# Reading a Binder Interface on an Acetyltransferase Domain

The surface covered here is a patchwork: greasy and aromatic side chains on neighbouring strands, a proline at one edge, charged residues of both signs, and a serine-rich stretch of helix. The target is an N-acetyltransferase domain-containing protein, and the binder is a 64-residue minibinder. Every structure and outcome below is computed, not measured, so real experiments could disagree with these predictions about binding.

Target sequence: MENVVQRTLTLDDIPDLIALSKEVDWPDYNENELTSLLTNGYFTGFSTTDGQVISCAGLFQYDKAASIGAVIVSETHRGLGLARKMIDTLLRRSDQSVPVVLTATVQGQPVYEKIGFQTAGYIHTYKAQTTNPSAFRVSGGIHLSPADEADLPSIEALDEKGAGTNRSSFIRKRMERALFRLIAKNEHHETTGFAFGIETPANLMIGPLTANDEQTALSLIQSLISSYSGAIRLDMQEETAERLHETLVEAGFTKTNVAHFMMIRGKEKLNDPALFYFLASQAFS

Starting binder: MSEEDEREFRRLLADIRFYASQLKRSAESSSPEEREELIEKFLKAIERLVKFLRRLRRRERRRR

The binder's first helix makes the contacts. Its Phe18 lies against target Leu144, Ser145, Pro146 and Leu182, and its Ala14 against target Leu179 and Phe180. Around them, binder Arg10 pairs with target Glu199, and binder Asp15 with target Arg181. Each trial alters the working design, the best found so far.

## Trial 1: p.Arg11Ile, p.Asp15Glu, p.Arg25Thr

Binder Arg11 hydrogen-bonds through its side chain to the backbone of target Glu176 and lies against Arg181, despite the like charge. Asp15 touches Pro146 and forms a salt bridge with Arg181. Arg25 only grazes Gln222, Ser223 and Ser226. Predicted binding after all three substitutions: up, down, or flat?

Down, plainly, in the prediction, so the working design stays. Ile11 and Glu15 keep only faint contacts, and Thr25 has none that lasts. Isoleucine cannot replace a side-chain hydrogen bond, which may be part of the loss.

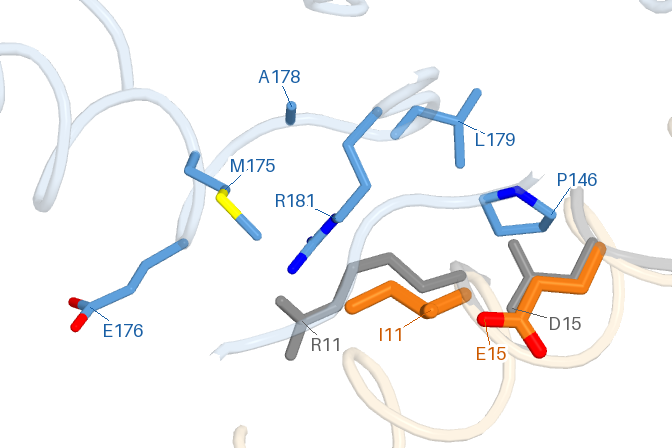
Close-up of p.Arg11Ile and p.Asp15Glu, old side chains gray, new ones orange, and target residues blue, including Pro146, Glu176 and Arg181. Only one of the repeated predictions is pictured each time, with dashes for its possible hydrogen bonds; the text counts only contacts that most of the models share.

## Trial 2: p.Arg11Lys, p.Asp15Tyr

The same two binder positions change again, from the same starting contacts with Glu176, Arg181 and Pro146. Quick sanity check on the pair: predicted gain, loss, or wash?

Loss, and a large one, by the model's estimate; the working design is unchanged. The model finds no placement it trusts, so there are no new contacts to interpret. Tyrosine is far bulkier than aspartate, which may be hard to fit at position 15.

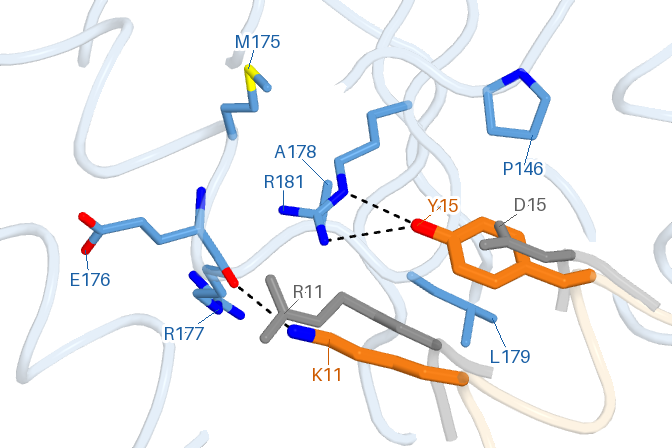
Close-up of p.Arg11Lys and p.Asp15Tyr, with target Pro146, Glu176 and Arg181 among the residues drawn.

## Trial 3: p.Asp15Asn, p.Arg17Ser

Asp15 still has its Pro146 contact and its salt bridge with Arg181. Arg17 just brushes target Ser227. If the working design acquires both substitutions, which way would predicted binding move?

Upward, by a clear step, in the prediction, and this pair becomes the working design. Asn15 keeps Pro146 but gives up the salt bridge. The side chain of Ser17 hydrogen-bonds to the backbone of Ser227. That new bond may outweigh the lost charge pair, though the two substitutions are not separated.

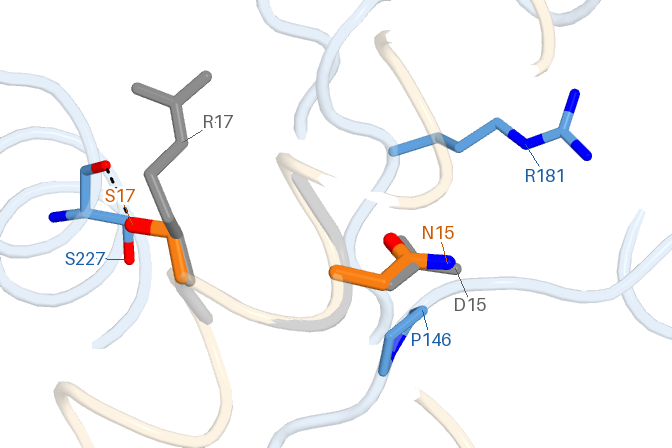
Close-up of p.Asp15Asn and p.Arg17Ser, with target Pro146, Arg181 and Ser227.

## Trial 4: p.Arg7Thr, p.Arg11Glu

Arg7 skims target Glu176. Arg11 now hydrogen-bonds to the backbone of both Glu176 and Ala178, and still sits against Arg181. True or false: swapping in Thr7 and Glu11 would boost the binder's predicted affinity?

False; predicted affinity goes plainly down, and the working design stands. Glu11 does form a salt bridge with Arg181, but the backbone hydrogen bonds vanish, as does Asn15's contact with Pro146. One attractive charge pair probably does not repay those losses.

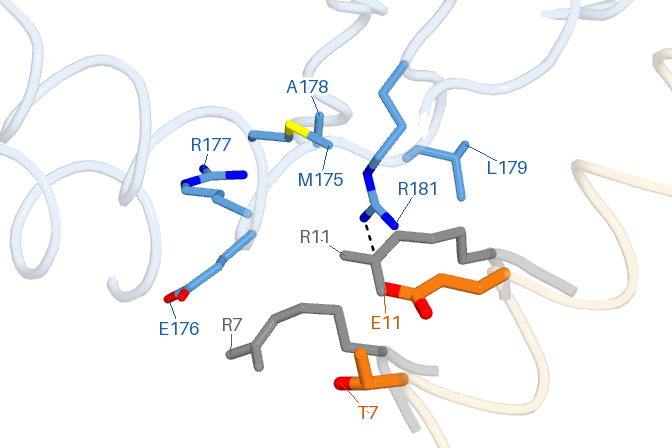
Close-up of p.Arg11Glu and p.Arg7Thr, with target Glu176, Ala178 and Arg181 among the residues drawn.

## Trial 5: p.Arg10Met, p.Ala14Arg

Arg10 holds a salt bridge with target Glu199, while Ala14 nestles against Leu179 and Phe180. Predicted binding after both substitutions: up, down, or flat?

Down, by a wide margin, according to the model, so nothing is carried forward. No trustworthy placement emerges. Methionine has no charge to offer Glu199, a likely contributor, but Arg14 changes at the same time.

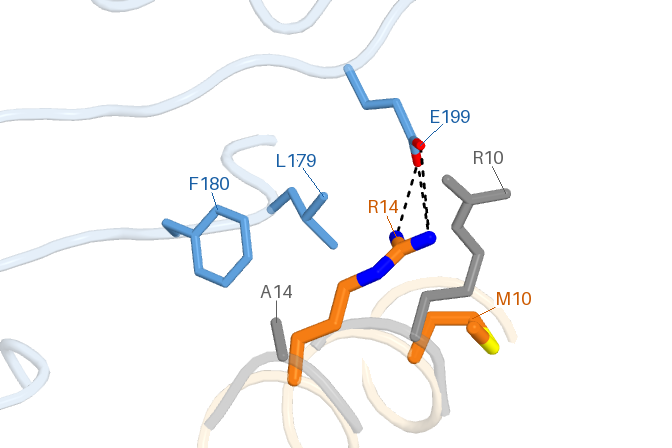
Close-up of p.Ala14Arg and p.Arg10Met, with target Leu179, Phe180 and Glu199.

## Trial 6: p.Arg7Trp, p.Arg11Glu, p.Ala14Val

Arg7 grazes Glu176, Arg11 bonds to the backbone of Glu176 and Ala178, and Ala14 touches Leu179 and Phe180. Quick sanity check on the trio: predicted gain, loss, or wash?

Loss, again large in the prediction; the working design holds. Yet Trp7 covers Arg177, Ala178 and Leu179, Glu11 pairs with Arg181, Val14 keeps both its neighbours, and Arg10 reaches Leu179. Arg11's backbone bonds and Ser21's contact with Ser226 are lost. These contacts do not account for so steep a fall.

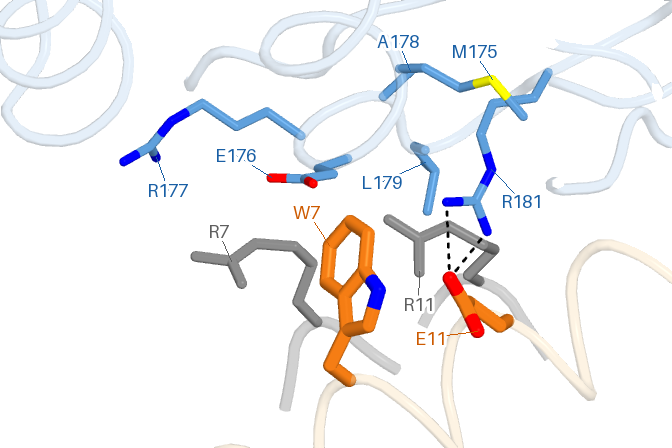
Close-up of p.Arg11Glu and p.Arg7Trp, with target Glu176, Arg177, Ala178 and Arg181 among the residues drawn.

## Trial 7: p.Arg10Glu, p.Ala14His, p.Tyr19Glu

Arg10 pairs with Glu199, Ala14 meets Leu179 and Phe180, and Tyr19 rests against target Pro146. Should the working design take on all three substitutions, which way would predicted binding go?

Downward, and far, in the model's view; the working design remains. Again no reliable placement appears. Glu10 would bring negative charge towards the negative Glu199, a plausible part of the trouble.

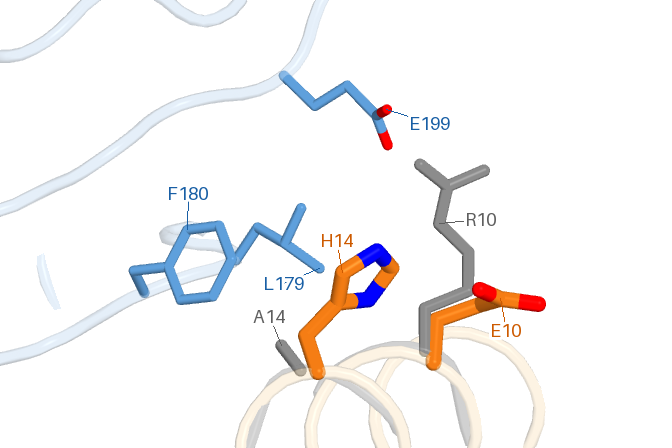
Close-up of p.Ala14His and p.Arg10Glu, with target Leu179, Phe180 and Glu199.

## Trial 8: p.Arg7Ile, p.Asn15Asp, p.Ser21Asn

Arg7 skims Glu176, Asn15 touches Pro146, and Ser21 sits against target Ser226. True or false: this set would raise the binder's predicted affinity?

False; predicted affinity drops plainly, and the working design is kept. Asp15 regains its salt bridge with Arg181, Asn21 hydrogen-bonds to the backbone of Ser226, and Arg11 adds a bond to the backbone of Met175. Ile7 loses its slight contact. On contacts alone this looks like an improvement, so the drop goes unexplained.

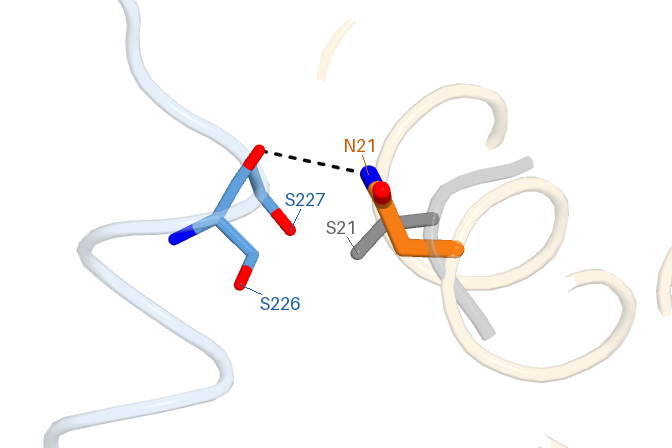
Close-up of p.Ser21Asn, with target Ser226 and Ser227.

## Trial 9: p.Tyr19His, p.Gln22Leu, p.Arg25Glu

Tyr19 covers Pro146, Gln22 hydrogen-bonds to target Ser223, and Arg25 lightly touches Gln222, Ser223 and Ser226. Predicted binding after these substitutions: up, down, or flat?

Down, heavily, in the prediction; the working design is untouched. The model settles on no dependable placement. Leucine cannot make glutamine's hydrogen bond to Ser223, which may contribute.

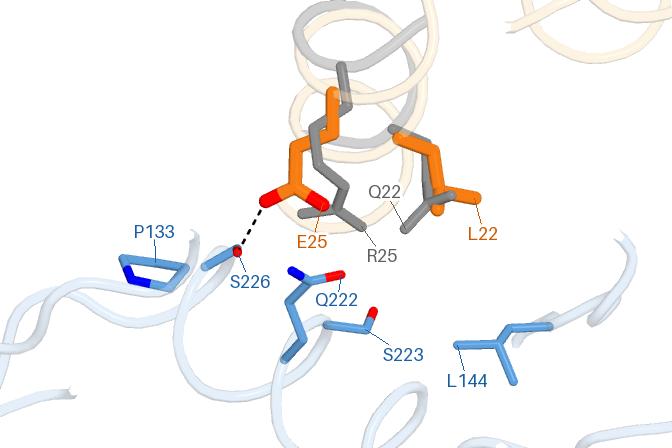
Close-up of p.Arg25Glu and p.Gln22Leu, with target Gln222, Ser223 and Ser226 among the residues drawn.

## Trial 10: p.Leu13Arg, p.Ala14Gly, p.Tyr19Trp

Leu13 has no steady target contact. Ala14 lies against Leu179 and Phe180, and Tyr19 against Pro146. Quick sanity check on the three together: predicted gain, loss, or wash?

Gain, and a large one, in the prediction; this becomes the working design. Arg13 forms a salt bridge with Glu199, replacing Arg10's, and touches Leu179. Arg10 now bonds to the backbone of Glu176 and Arg177, while Arg11 loses its backbone bonds. Trp19 spans Ser145 and Pro146; Gly14 contacts less than alanine did. Arginine's charge suits Glu199, a likely help, but the three shares cannot be separated.

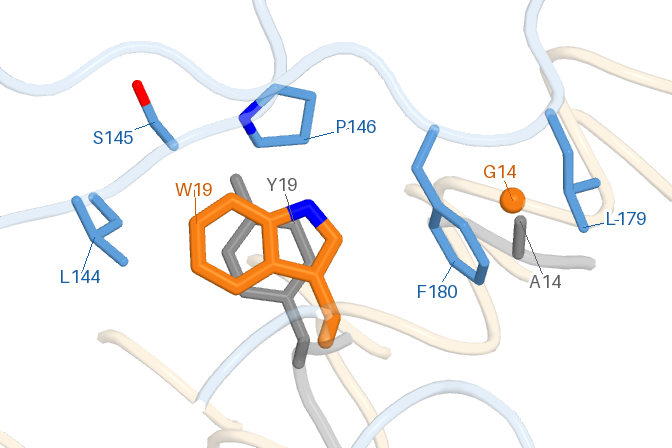
Close-up of p.Tyr19Trp and p.Ala14Gly, with target Ser145, Pro146, Leu179 and Phe180 among the residues drawn.

## Trial 11: p.Arg11Lys, p.Asn15Gly, p.Arg25Glu

Arg11 lies against Arg181, Asn15 against Pro146, and Arg25 now both touches and hydrogen-bonds to Gln222. Suppose the working design gains all three substitutions: which way does predicted binding move?

Downward, plainly, by the model's reckoning, so the working design stays. Lys11 keeps Arg181, Gly15 hardly reaches Pro146, and Glu25 bonds to Ser226 instead of Gln222. Glycine has no side chain to cover the proline, one probable cost.

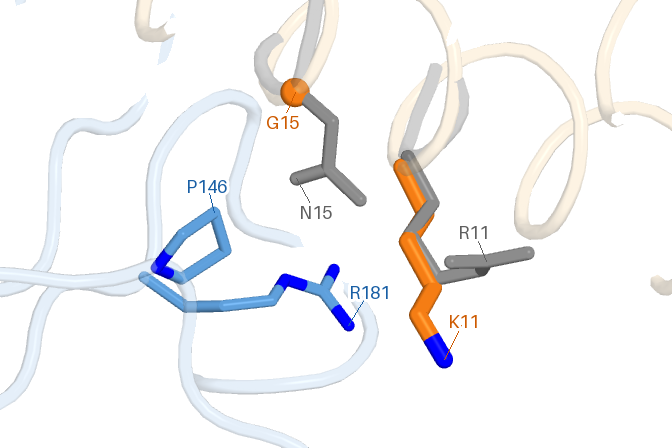
Close-up of p.Arg11Lys and p.Asn15Gly, with target Pro146 and Arg181.

## Trial 12: p.Arg11Met, p.Arg13His, p.Ser21Glu

Arg11 rests on Arg181, Arg13 pairs with Glu199 and touches Leu179, and Ser21 meets Ser226 and Ser227. True or false: this trio would improve the binder's predicted affinity?

False; predicted affinity falls a long way, and the working design survives. Met11 keeps Arg181 and His13 keeps Leu179, but the salt bridge with Glu199 is gone. Glu21 retains only Ser226. Losing the charge pair probably hurts, though its share is unknown.

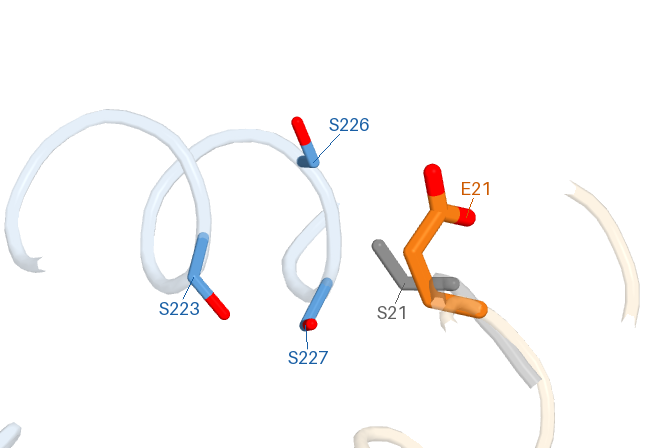
Close-up of p.Ser21Glu, with target Ser223, Ser226 and Ser227.

## Trial 13: p.Asn15Asp, p.Ser17Arg, p.Ile39Leu

Asn15 touches Pro146, Ser17 now sits against target Phe180, and Ile39, on the second helix, has no steady target contact. Predicted binding after these substitutions: up, down, or flat?

Flat, as far as the model can tell, and the working design is retained. Asp15 recovers the salt bridge with Arg181, Arg17 still touches Phe180, and Leu39 stays clear of the target. The first two restore the starting residues, so their earlier replacement seems to matter less in this context.

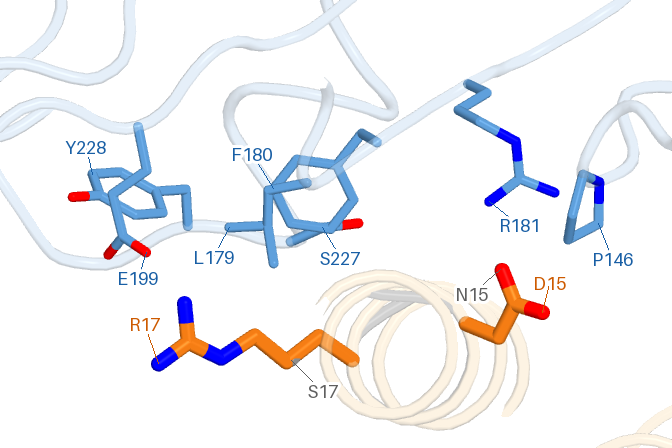
Close-up of p.Ser17Arg and p.Asn15Asp, with target Pro146, Phe180 and Arg181 among the residues drawn.

## Trial 14: p.Ile16Val, p.Arg48Ala

Neither Ile16 on the first helix nor Arg48 on the second holds a steady target contact. Quick sanity check on the pair: predicted gain, loss, or wash?

Wash, in the prediction; the working design does not change. Val16 and Ala48 also stay off the target. Arg13 loses its touch on Leu179, with little apparent effect. Substitutions away from the interface probably have little to alter there.

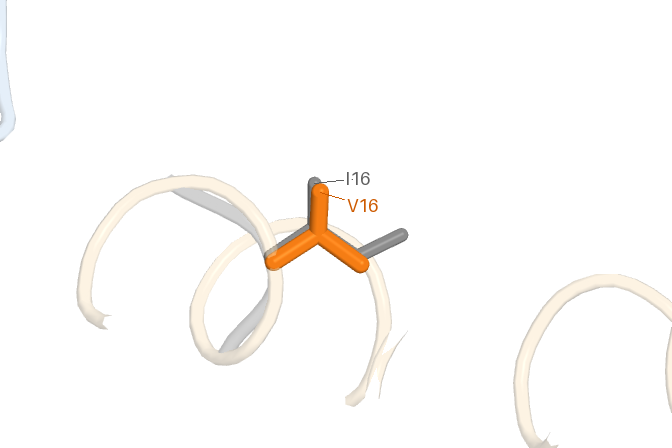
Close-up of p.Ile16Val, with no target residue near enough to be drawn.

## Trial 15: p.Ser21Glu, p.Arg25Asn

Ser21 lies against Ser226 and Ser227, and Arg25 touches and hydrogen-bonds to Gln222. With both substitutions in the working design, which direction would predicted binding take?

Downward, plainly, in the prediction; the working design is kept. Glu21 loses Ser227, and Asn25 loses Gln222 altogether. Asparagine is shorter than arginine, so reach may be part of the reason.

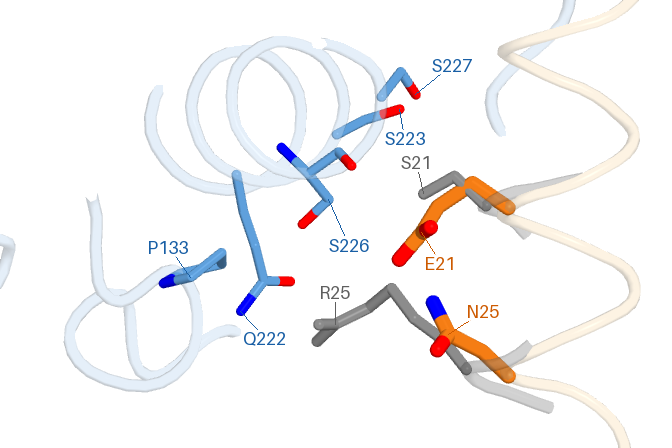
Close-up of p.Ser21Glu and p.Arg25Asn, with target Gln222, Ser226 and Ser227 among the residues drawn.

## The design that comes out ahead

The best predicted design is the one from trial 10. It carries p.Leu13Arg, p.Ala14Gly, p.Asp15Asn, p.Arg17Ser and p.Tyr19Trp, and its predicted binding is far better than the start's.

Final binder: MSEEDEREFRRLRGNISFWASQLKRSAESSSPEEREELIEKFLKAIERLVKFLRRLRRRERRRR

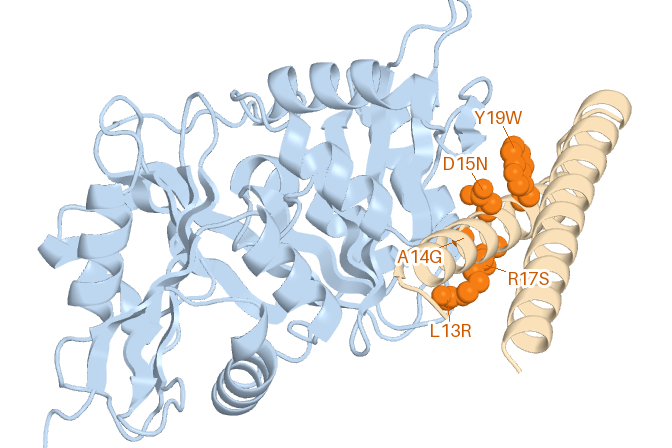
The whole final complex, target pale blue and binder pale orange, with side chains that differ from the start as orange spheres.

## What this target wants from a binder

The predictions favor a first helix with a broad aromatic at position 19 against Pro146: tryptophan is in the best design, while sets with glutamate or histidine there fall far. Phe18 covers the neighbouring greasy patch, but was never varied. Position 14 appears to want a very small residue beside Leu179 and Phe180, since the sets with arginine, valine or histidine all do badly.

Positive charge facing Glu199 also looks valuable, supplied first by Arg10 and then by Arg13. Arginine is the safest choice at 11 and 25, where every set replacing it loses, even when glutamate at 11 gains a salt bridge with Arg181. Serine at 21 looks preferable to asparagine or glutamate.

Position 15 is more forgiving: asparagine and aspartate can each serve, whereas the sets with tyrosine, glutamate or glycine lose. Most of these substitutions were tried in company, so each preference is a lead to test singly. The predictions also advise against counting contacts alone: a new salt bridge or hydrogen bond here often accompanies a weaker predicted binder.